# Substitutions in a minibinder against N-alpha-acetyltransferase 40

The target, N-alpha-acetyltransferase 40 from an unclassified Peniophora (possibly a single domain of it): MDIPRTMQGSNASYALQVAKATELTDSDRESIYSLWEANMKDFYMQSTSQPFNPTEKREELFHPDSRFIVYRSGEDLSSTLAAYSMFRFDFEEDELVVYCYELQISKEHQRQGLGRSLMKTLLALKQKWSMKKVMLTVFKANQSAISFYQSIGFTLDLYAGSPDYEDEEDYILMAHEGEELK

The starting minibinder, 70 residues long: ERREEREEEARARLEYLRERFAALIREAAREFGYDGDDDSEEFRDRLEQIREQFRQEFLAVADILFDELR

Here is the predicted structure of the unmutated complex.
Amino acid sequence: MDIPRTMQGSNASYALQVAKATELTDSDRESIYSLWEANMKDFYMQSTSQPFNPTEKREELFHPDSRFIVYRSGEDLSSTLAAYSMFRFDFEEDELVVYCYELQISKEHQRQGLGRSLMKTLLALKQKWSMKKVMLTVFKANQSAISFYQSIGFTLDLYAGSPDYEDEEDYILMAHEGEELK
Amino acid sequence: ERREEREEEARARLEYLRERFAALIREAAREFGYDGDDDSEEFRDRLEQIREQFRQEFLAVADILFDELR
């Protein structure tokens, strides 16, 4: 499946960048971390299961296995980070999966279809290589993200052992096993 | 065409790796858990060794899979 290299928003165009973690510049790493912190710090600070730890998050984000799909506003090298997904190819119950570690959209660029486009790309990889699913972990407190994932066809991943919404854990696992986003 | 050959090679490598590691898992099950008891520490250690071996060999292919986006 071909993946568009540009997208048009209401008042910006977005260019696609794909990179392994090892190909990112220091400037890239800082902008990626900063967007994560801006969007996620409060969820981690309120979490009982996941402490807010910048050092550990940087190690996770920029691990050699990490792969990035990035949208930048504009098409030149001075473009601003608009959105990204970080994922890894991984195993779940002896099956290959696309594990989405992060989906981060800058607040200034929300509601432009970037999140759907990033997730469509992950699903296309899963389809292309006959992997089992795209899967992710999401805080229960992050109802906006849960609603978004449900709207594009993600469901509770009971095979991965997800806690239920009523369980005490502060997170759930979600997955998409289908051919297309909803 | 050159892209199609890389894709076909990557699919073949993935199929080979999946089949080989399924066979290794079945052999480990025969050695340690014929009666269906897979709680033994030795069996879990063997499975983790098989998983780590597969992960290392998969990493050799992972770049080809990701290059589909380039």
């Amino acid at each position: 499946m071909d993946i568009p290299r540009t997208m048009q928003g209401s008042n910006a165009s977005y260019a696609l960048q794909v990179a392994k973690a090892t190909e990112l510049t220091d400037s890239d790493r800082e902008s990626i971390y900063s967007l994560w912190e801006a969007n996620m710090k409060d969820f981690y600070m309120q979490s009982t299961s996941q402490p807010f730890n910048p050092t550990e998050k940087r190690e996770e984000l920029f691990h050699p296995d990490s792969r990035f799909i990035v949208y930048r506003s504009g098409e030149d090298l001075s473009s601003t980070l608009a959105a990204y997904s970080m994922f890894r190819f991984d195993f779940e119950e002896d099956e290959l999966v696309v594990y989405c570690y992060e989906l981060q959209i800058s607040k200034e660029h929300q509601r432009q279809g970037l999140g759907r486009s990033l997730m469509k790309t992950l699903l296309a990889l899963k389809q292309k290589w006959s992997m089992k699913k795209v899967m992710l972990t999401v805080f229960k407190a992050n109802q906006s993200a849960i609603s978004f994932y449900q709207s594009i066809g993600f469901t509770l991943d009971l095979y991965a052992g997800s806690p239920d919404y009523e369980d005490e854990e502060d997170y759930i696992l979600m997955a998409h096993e289908g051919e297309e986003l909803k | 065409e050159r892209r199609e050959e890389r894709e076909e090679e990557a699919r073949a490598r993935l199929e080979y790796l999946r089949e080989r590691f399924a066979a290794l898992i079945r052999e480990a099950a025969r050695e340690f858990g014929y009666d269906g008891d897979d709680d033994s520490e030795e069996f879990r250690d063997r499975l983790e060794q098989i998983r780590e071996q597969f992960r290392q060999e998969f990493l050799a292919v992972a770049d080809i899979l990701f290059d589909e986006l380039r």

The site on the target spanned strands carrying Val18, Lys20, Arg67, Phe87, Phe89 and Phe91, and a helix carrying Leu125, Lys128 and Trp129. The binder met it with three helices. All structures and outcomes here were computed predictions, untested by experiment. Each mutant was made from, and compared with, the best design up to that point, called the working design.

## Leu59Ser

Leu59, in binder helix 2, only grazed target Asp65. With serine there, the binder was predicted to hold the target more tightly, and the substitution was kept. Ser59 made no persistent contact, although binder Arg18 now reached target Leu96 and binder Glu68 hydrogen-bonded to the backbone of target Met1. A small polar side chain may have suited the neighboring carboxylate better.

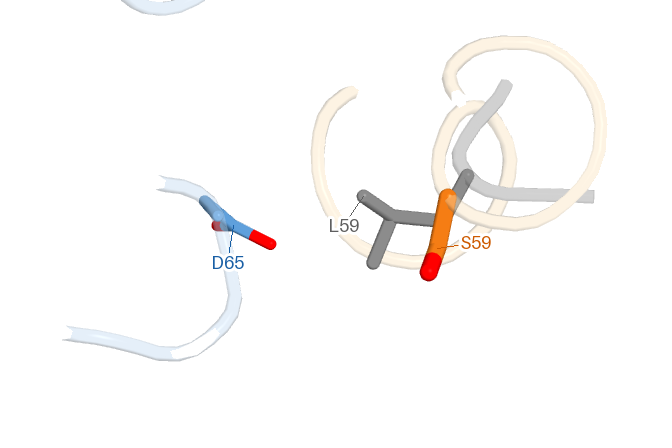
Leu59Ser beside target Asp65, with the old side chain gray, the new one orange and the target blue. The close-ups each come from a single predicted structure, whose polar contacts are dashed; the text follows the consensus of the predictions, so the two can differ.

## Arg51Lys + Phe58Tyr

In binder helix 2, Arg51 brushed target Phe91 and Glu93, and Phe58 rested on target Phe89. When both substitutions were introduced, predicted binding held steady, and neither was kept. Lys51 formed a salt bridge with target Glu92, while Tyr58 preserved the aromatic contact. Exposed salt bridges often add little, which may explain the tie.

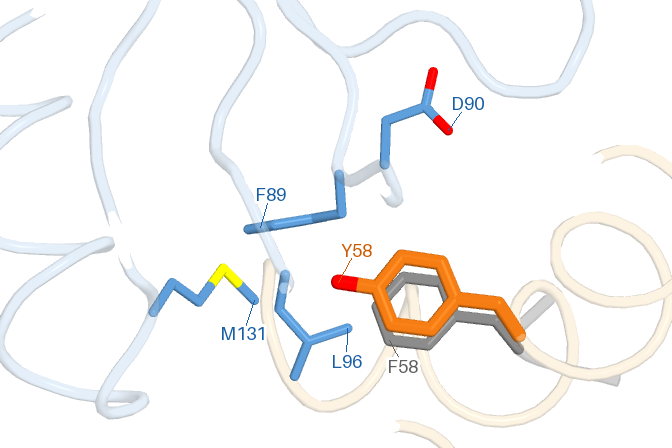
Phe58Tyr among target Phe89, Asp90, Leu96 and Met131.

## Arg11Leu + Glu68Leu

Arg11, in binder helix 1, lay against target Trp129 and hydrogen-bonded to the backbone of target Lys128, despite their like charges. Glu68, in helix 3, paired with that lysine's charge and bonded to the backbone of target Met1. Together the substitutions shifted predicted binding unfavorably and were dropped. Both leucines touched only Trp129, and binder Leu65 lost its backbone hydrogen bond to that residue. The lost polar interactions probably outweighed any relief of repulsion.

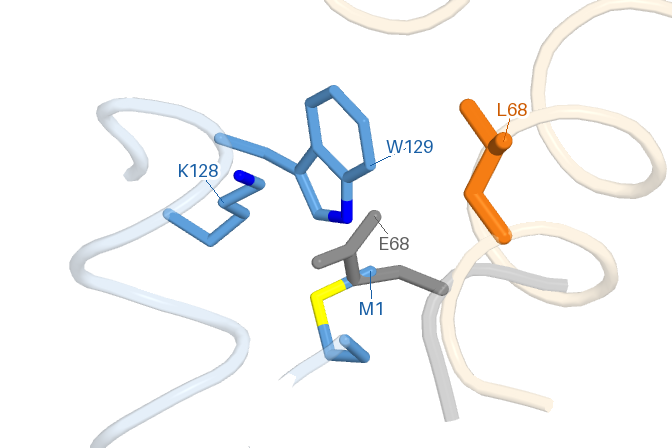
Glu68Leu with target Met1, Lys128 and Trp129.

## Arg51Ala + Leu65Gln

Binder Arg51 had only glancing contacts, whereas Leu65, in helix 3, sat against target Phe89 and Trp129. In the predictions this mutant looked like a far worse binder than the working design. Ala51 touched target Phe91, and Gln65 still met both rings but lost the backbone hydrogen bond to Trp129. A polar amide among aromatic rings was the likelier cause, though the substitutions were not separated.

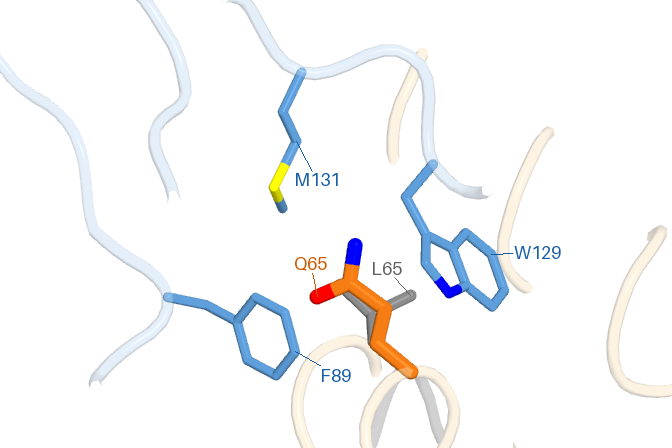
Leu65Gln with target Phe89, Trp129 and Met131.

## Glu7Asp + Ala10Tyr

In binder helix 1, Glu7 and Ala10 both touched target Trp129, and Glu7 formed a salt bridge with target Lys128. The mutant was predicted to bind more tightly and became the working design. Asp7 retained the salt bridge, both new residues met Trp129, and binder Arg18 gained contacts with target Asp94 and Glu95. Tyrosine may have covered the tryptophan better, or the shorter acid may have been easier to hold in place; neither could be credited alone.

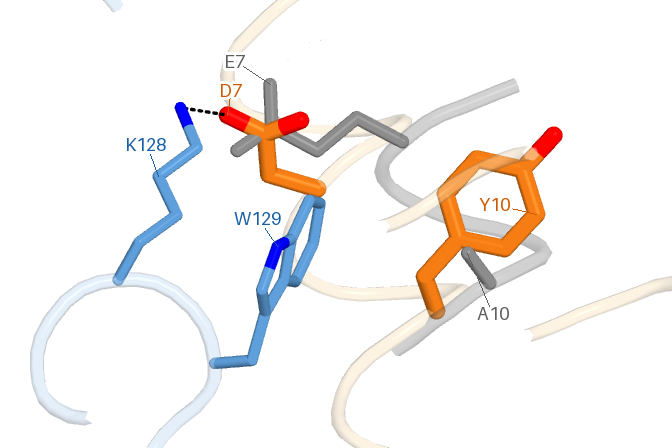
Glu7Asp + Ala10Tyr beside target Lys128 and Trp129.

## Asp7Phe

The binder's newly acquired Asp7 paired with target Lys128 and touched target Trp129. When phenylalanine replaced it, predicted binding declined. The ring lay against both residues but could form no salt bridge, and binder Arg18 lost packing against target Phe91 and Asp94. Nonpolar contact apparently did not make up for the charge pair.

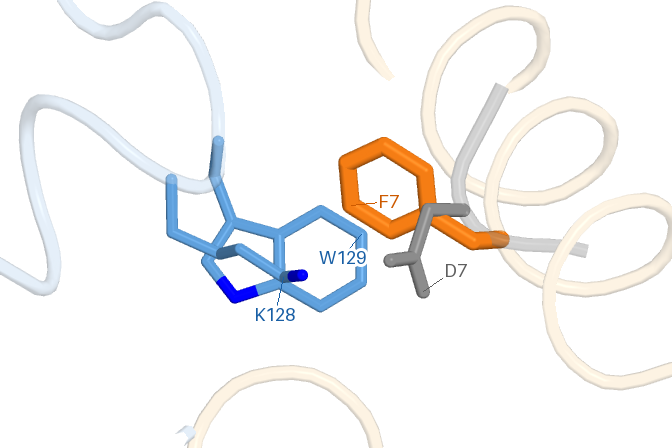
Asp7Phe beside target Lys128 and Trp129.

## Asp7Trp

Binder Asp7, still paired with target Lys128, was next exchanged for tryptophan. This moved computed binding in an unfavorable direction, so aspartate stayed. Trp7 leaned on target Lys128 and Trp129 without the salt bridge. With two different rings giving the same result, a preference for negative charge here seemed likely.

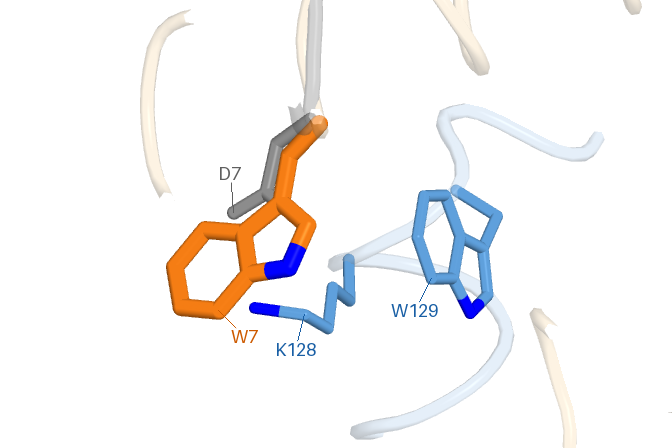
Asp7Trp beside target Lys128 and Trp129.

## Leu69Pro

Leu69, at the end of binder helix 3, nestled among target Met1, Ile3, Val18, Ile69, Thr121 and Leu125, and its backbone hydrogen-bonded to target Arg5. The proline mutant looked like a far worse binder in the predictions and was discarded. It could not be placed reliably on the target, so its contacts were unknown. Proline lacks an amide hydrogen and leucine's reach, and may have distorted the helix end while underfilling the pocket.

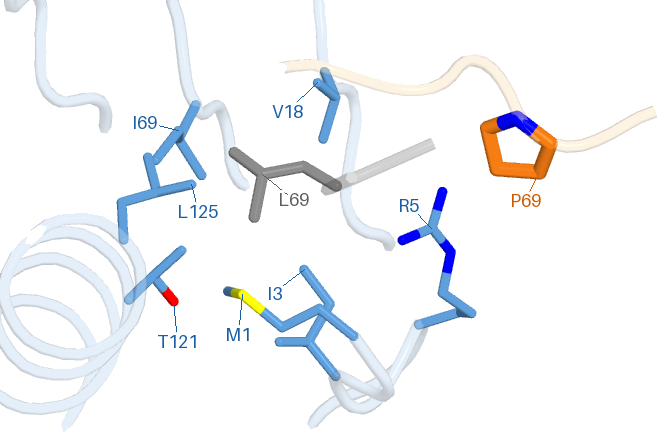
Leu69Pro, laid onto the earlier design's pose, with target Met1, Ile3, Arg5, Val18, Ile69, Thr121 and Leu125.

## Ala22Ser + Phe66His

Ala22, in binder helix 1, touched target Asp94, while Phe66, in helix 3, lay among target Val18, Ala19, Lys20, Arg67 and Phe87. The mutant was predicted to bind more loosely and was set aside. Ser22 kept its contact, but His66 no longer reached Phe87, and binder Leu69 parted from target Ile69. The smaller, more polar ring plausibly fitted less well, although serine could also have weakened helix 1.

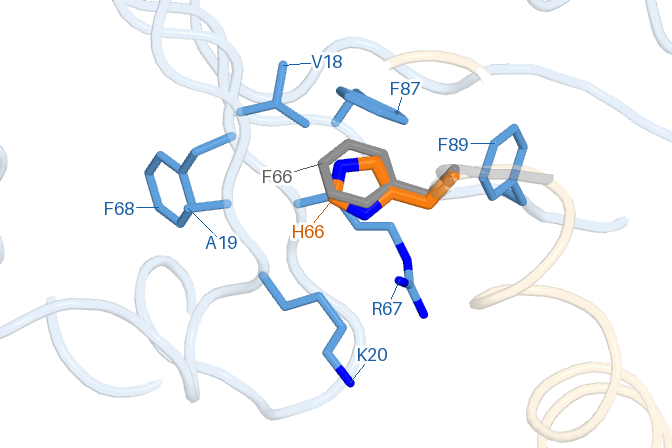
Phe66His among target Val18, Ala19, Lys20, Arg67 and Phe87.

## Phe54Ile + Phe58Leu

In binder helix 2, Phe54 contacted target Asp90, Phe91 and Leu96, and Phe58 contacted target Phe89. When both rings gave way to aliphatic side chains, predicted binding improved, and the pair was carried forward. Ile54 touched only Phe91, while Leu58 spanned Phe89, Asp90 and Leu96. Binder Arg18 also traded its hydrogen bond to the backbone of target Asp94 for one to that of Ser130. The smaller side chains may together have let the helices settle more comfortably.

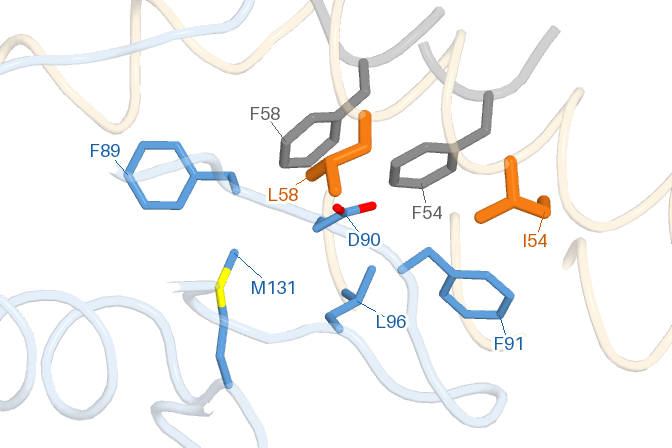
Phe54Ile + Phe58Leu with target Phe89, Asp90, Phe91, Leu96 and Met131.

## Gln56Arg + Leu69Phe

Gln56, in binder helix 2, had no lasting target contact, while binder Leu69 occupied its largely nonpolar pocket. Placed in the working design, the substitutions shifted predicted binding unfavorably and were not retained. Arg56 found no partner, and Phe69 lost target Val18 and Ile69 along with the backbone bond to target Arg5. The ring was probably too bulky to sit as leucine had.

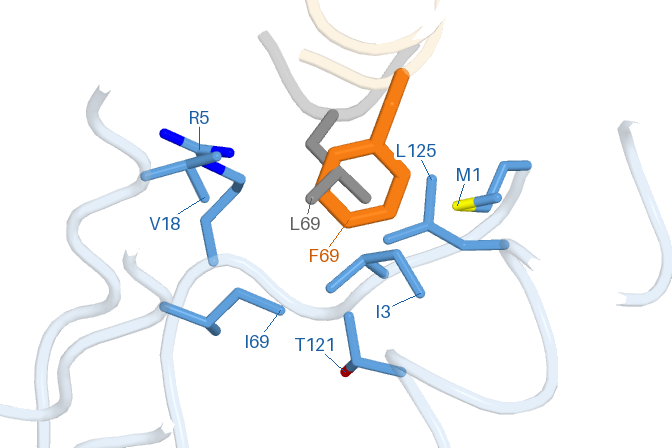
Leu69Phe among target Met1, Ile3, Arg5, Val18, Ile69, Thr121 and Leu125.

## Leu69Ile

Binder Leu69, in the pocket containing target Val18 and Leu125, was changed to its isomer. In the predictions the mutant looked neither better nor worse than the working design, so leucine remained. Isoleucine reproduced all of leucine's contacts, and the backbone of binder Arg70 gained a hydrogen bond to target Arg5. The pocket seemed to accept either branching pattern at this size.

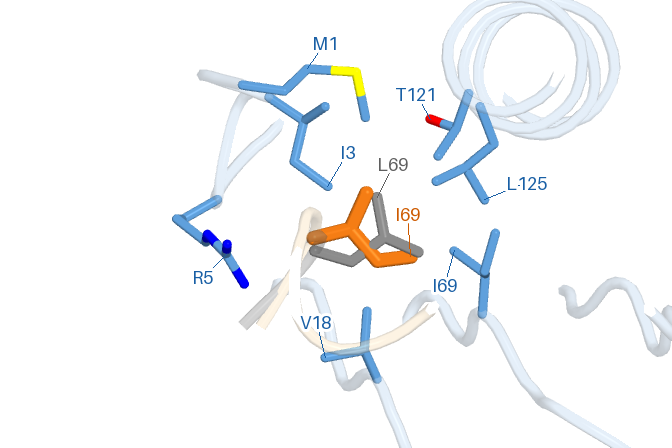
Leu69Ile among target Met1, Ile3, Arg5, Val18, Ile69, Thr121 and Leu125.

## Leu69Phe

Phenylalanine next replaced the binder's pocket-filling Leu69 with Gln56 left unchanged. This mutant was predicted to bind more loosely. Phe69 reached target Ala124 but again lost target Val18, Ile69 and the bond to Arg5, and binder Leu14 slipped off target Trp129. The ring alone was therefore enough to cause a decline, probably through poor shape fit.

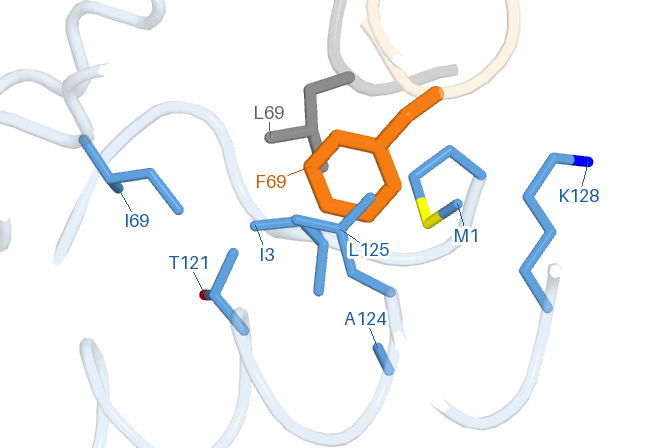
Leu69Phe with target Met1, Ile3, Ile69, Thr121, Ala124, Leu125 and Lys128.

## Arg11Tyr + Phe66Tyr

Binder Arg11 engaged target Lys128 and Trp129, and binder Phe66 lay on the target strands near Phe87. When both became tyrosine, predicted binding declined sharply, and the pair was dropped. Tyr11 kept the hydrogen bond to the Lys128 backbone, and Tyr66 kept its packing while adding bonds to the backbones of target Ala19 and Phe68. Among other shifts, binder Arg18 lost its bond to target Ser130. These contacts did not explain so large a fall, nor show which substitution caused it.

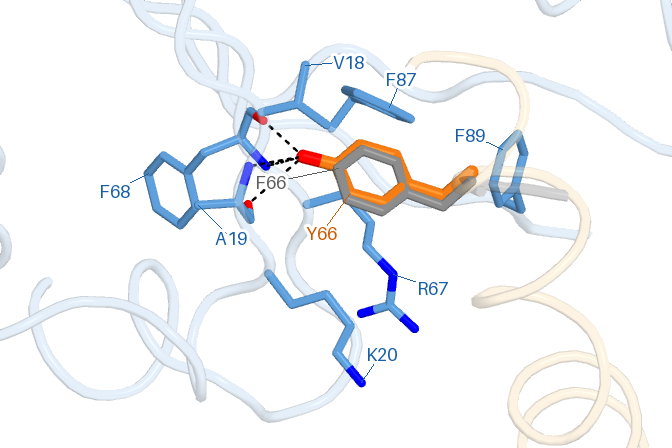
Phe66Tyr among target Val18, Ala19, Lys20, Arg67, Phe68 and Phe87.

## Phe21Asn + Ile64Tyr

Phe21, in binder helix 1, touched target Phe91 and Asp94, while Ile64, in helix 3, skimmed target Trp129. The substitutions left predicted binding where it was and were not adopted. Asn21 retained only Phe91, and Tyr64 settled against Trp129 as binder Tyr10 lost that contact. Gains and losses may simply have canceled.

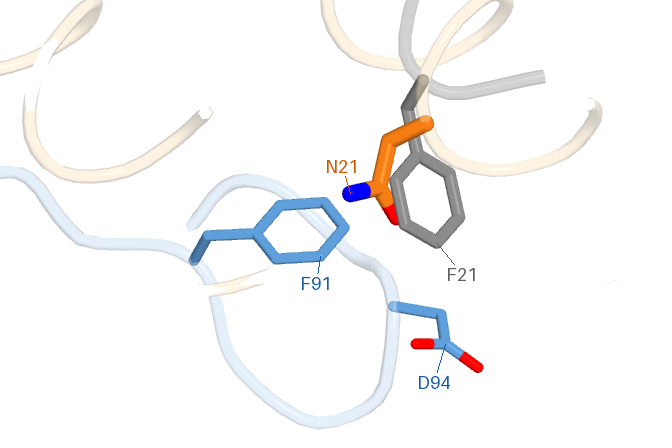
Phe21Asn beside target Phe91 and Asp94.

## Ser59Ala + Leu65Ile

Binder Ser59 by now hydrogen-bonded to target Asp65, and binder Leu65 still sat against target Phe89 and Trp129. As modeled, the mutant looked like a worse binder than the working design. Ala59 lost the hydrogen bond and merely grazed target Arg67. Ile65 met both rings but lost the backbone bond to Trp129, as glutamine had. Either missing bond could have contributed.

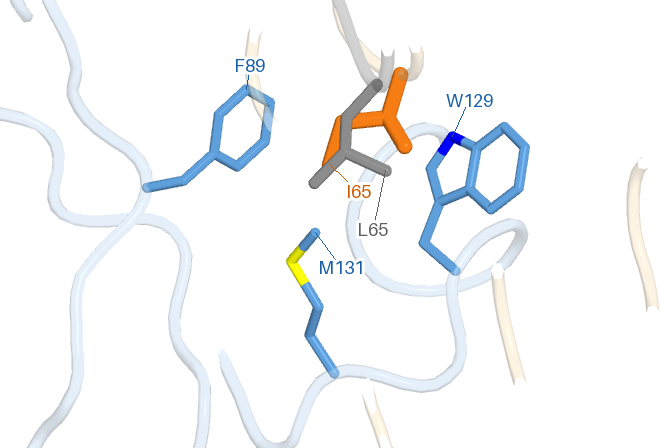
Leu65Ile with target Phe89, Trp129 and Met131.

## The final design and what the target wanted

The best design carried Glu7Asp + Ala10Tyr + Phe54Ile + Phe58Leu + Leu59Ser. It was predicted to bind far better than the starting design, and its interface was modeled with confidence.

Its sequence: ERREERDEEYRARLEYLRERFAALIREAAREFGYDGDDDSEEFRDRLEQIREQIRQELSAVADILFDELR

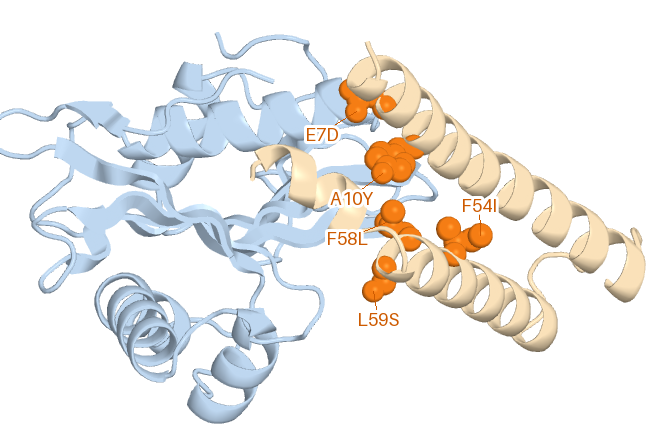
The final complex, with the target pale blue, the binder pale orange and side chains that differ from the start as orange spheres.

The predictions favored a nonpolar core on binder helix 3: Leu65 against target Phe89 and Trp129, Phe66 against the target strands around Val18 and Phe87, and leucine or isoleucine at position 69 in the pocket by target Leu125. On helix 2 they favored the aliphatic pair Ile54 and Leu58 along target Phe89 and Phe91, with a small polar Ser59 near target Asp65.

Around this core, the favored binder offered Asp7 and Glu68 to target Lys128, and Asp63, which was never varied, to target Lys20 and Arg67. Its Tyr10, Arg11 and Leu14 covered target Trp129.

The predictions argued against aromatic rings at binder position 7 and against proline or phenylalanine at 69. Replacing binder Arg11, Leu65, Phe66 or Glu68 was also disfavored, though only ever examined in double mutants. Extra hydrogen bonds or salt bridges did not by themselves ensure better predicted binding.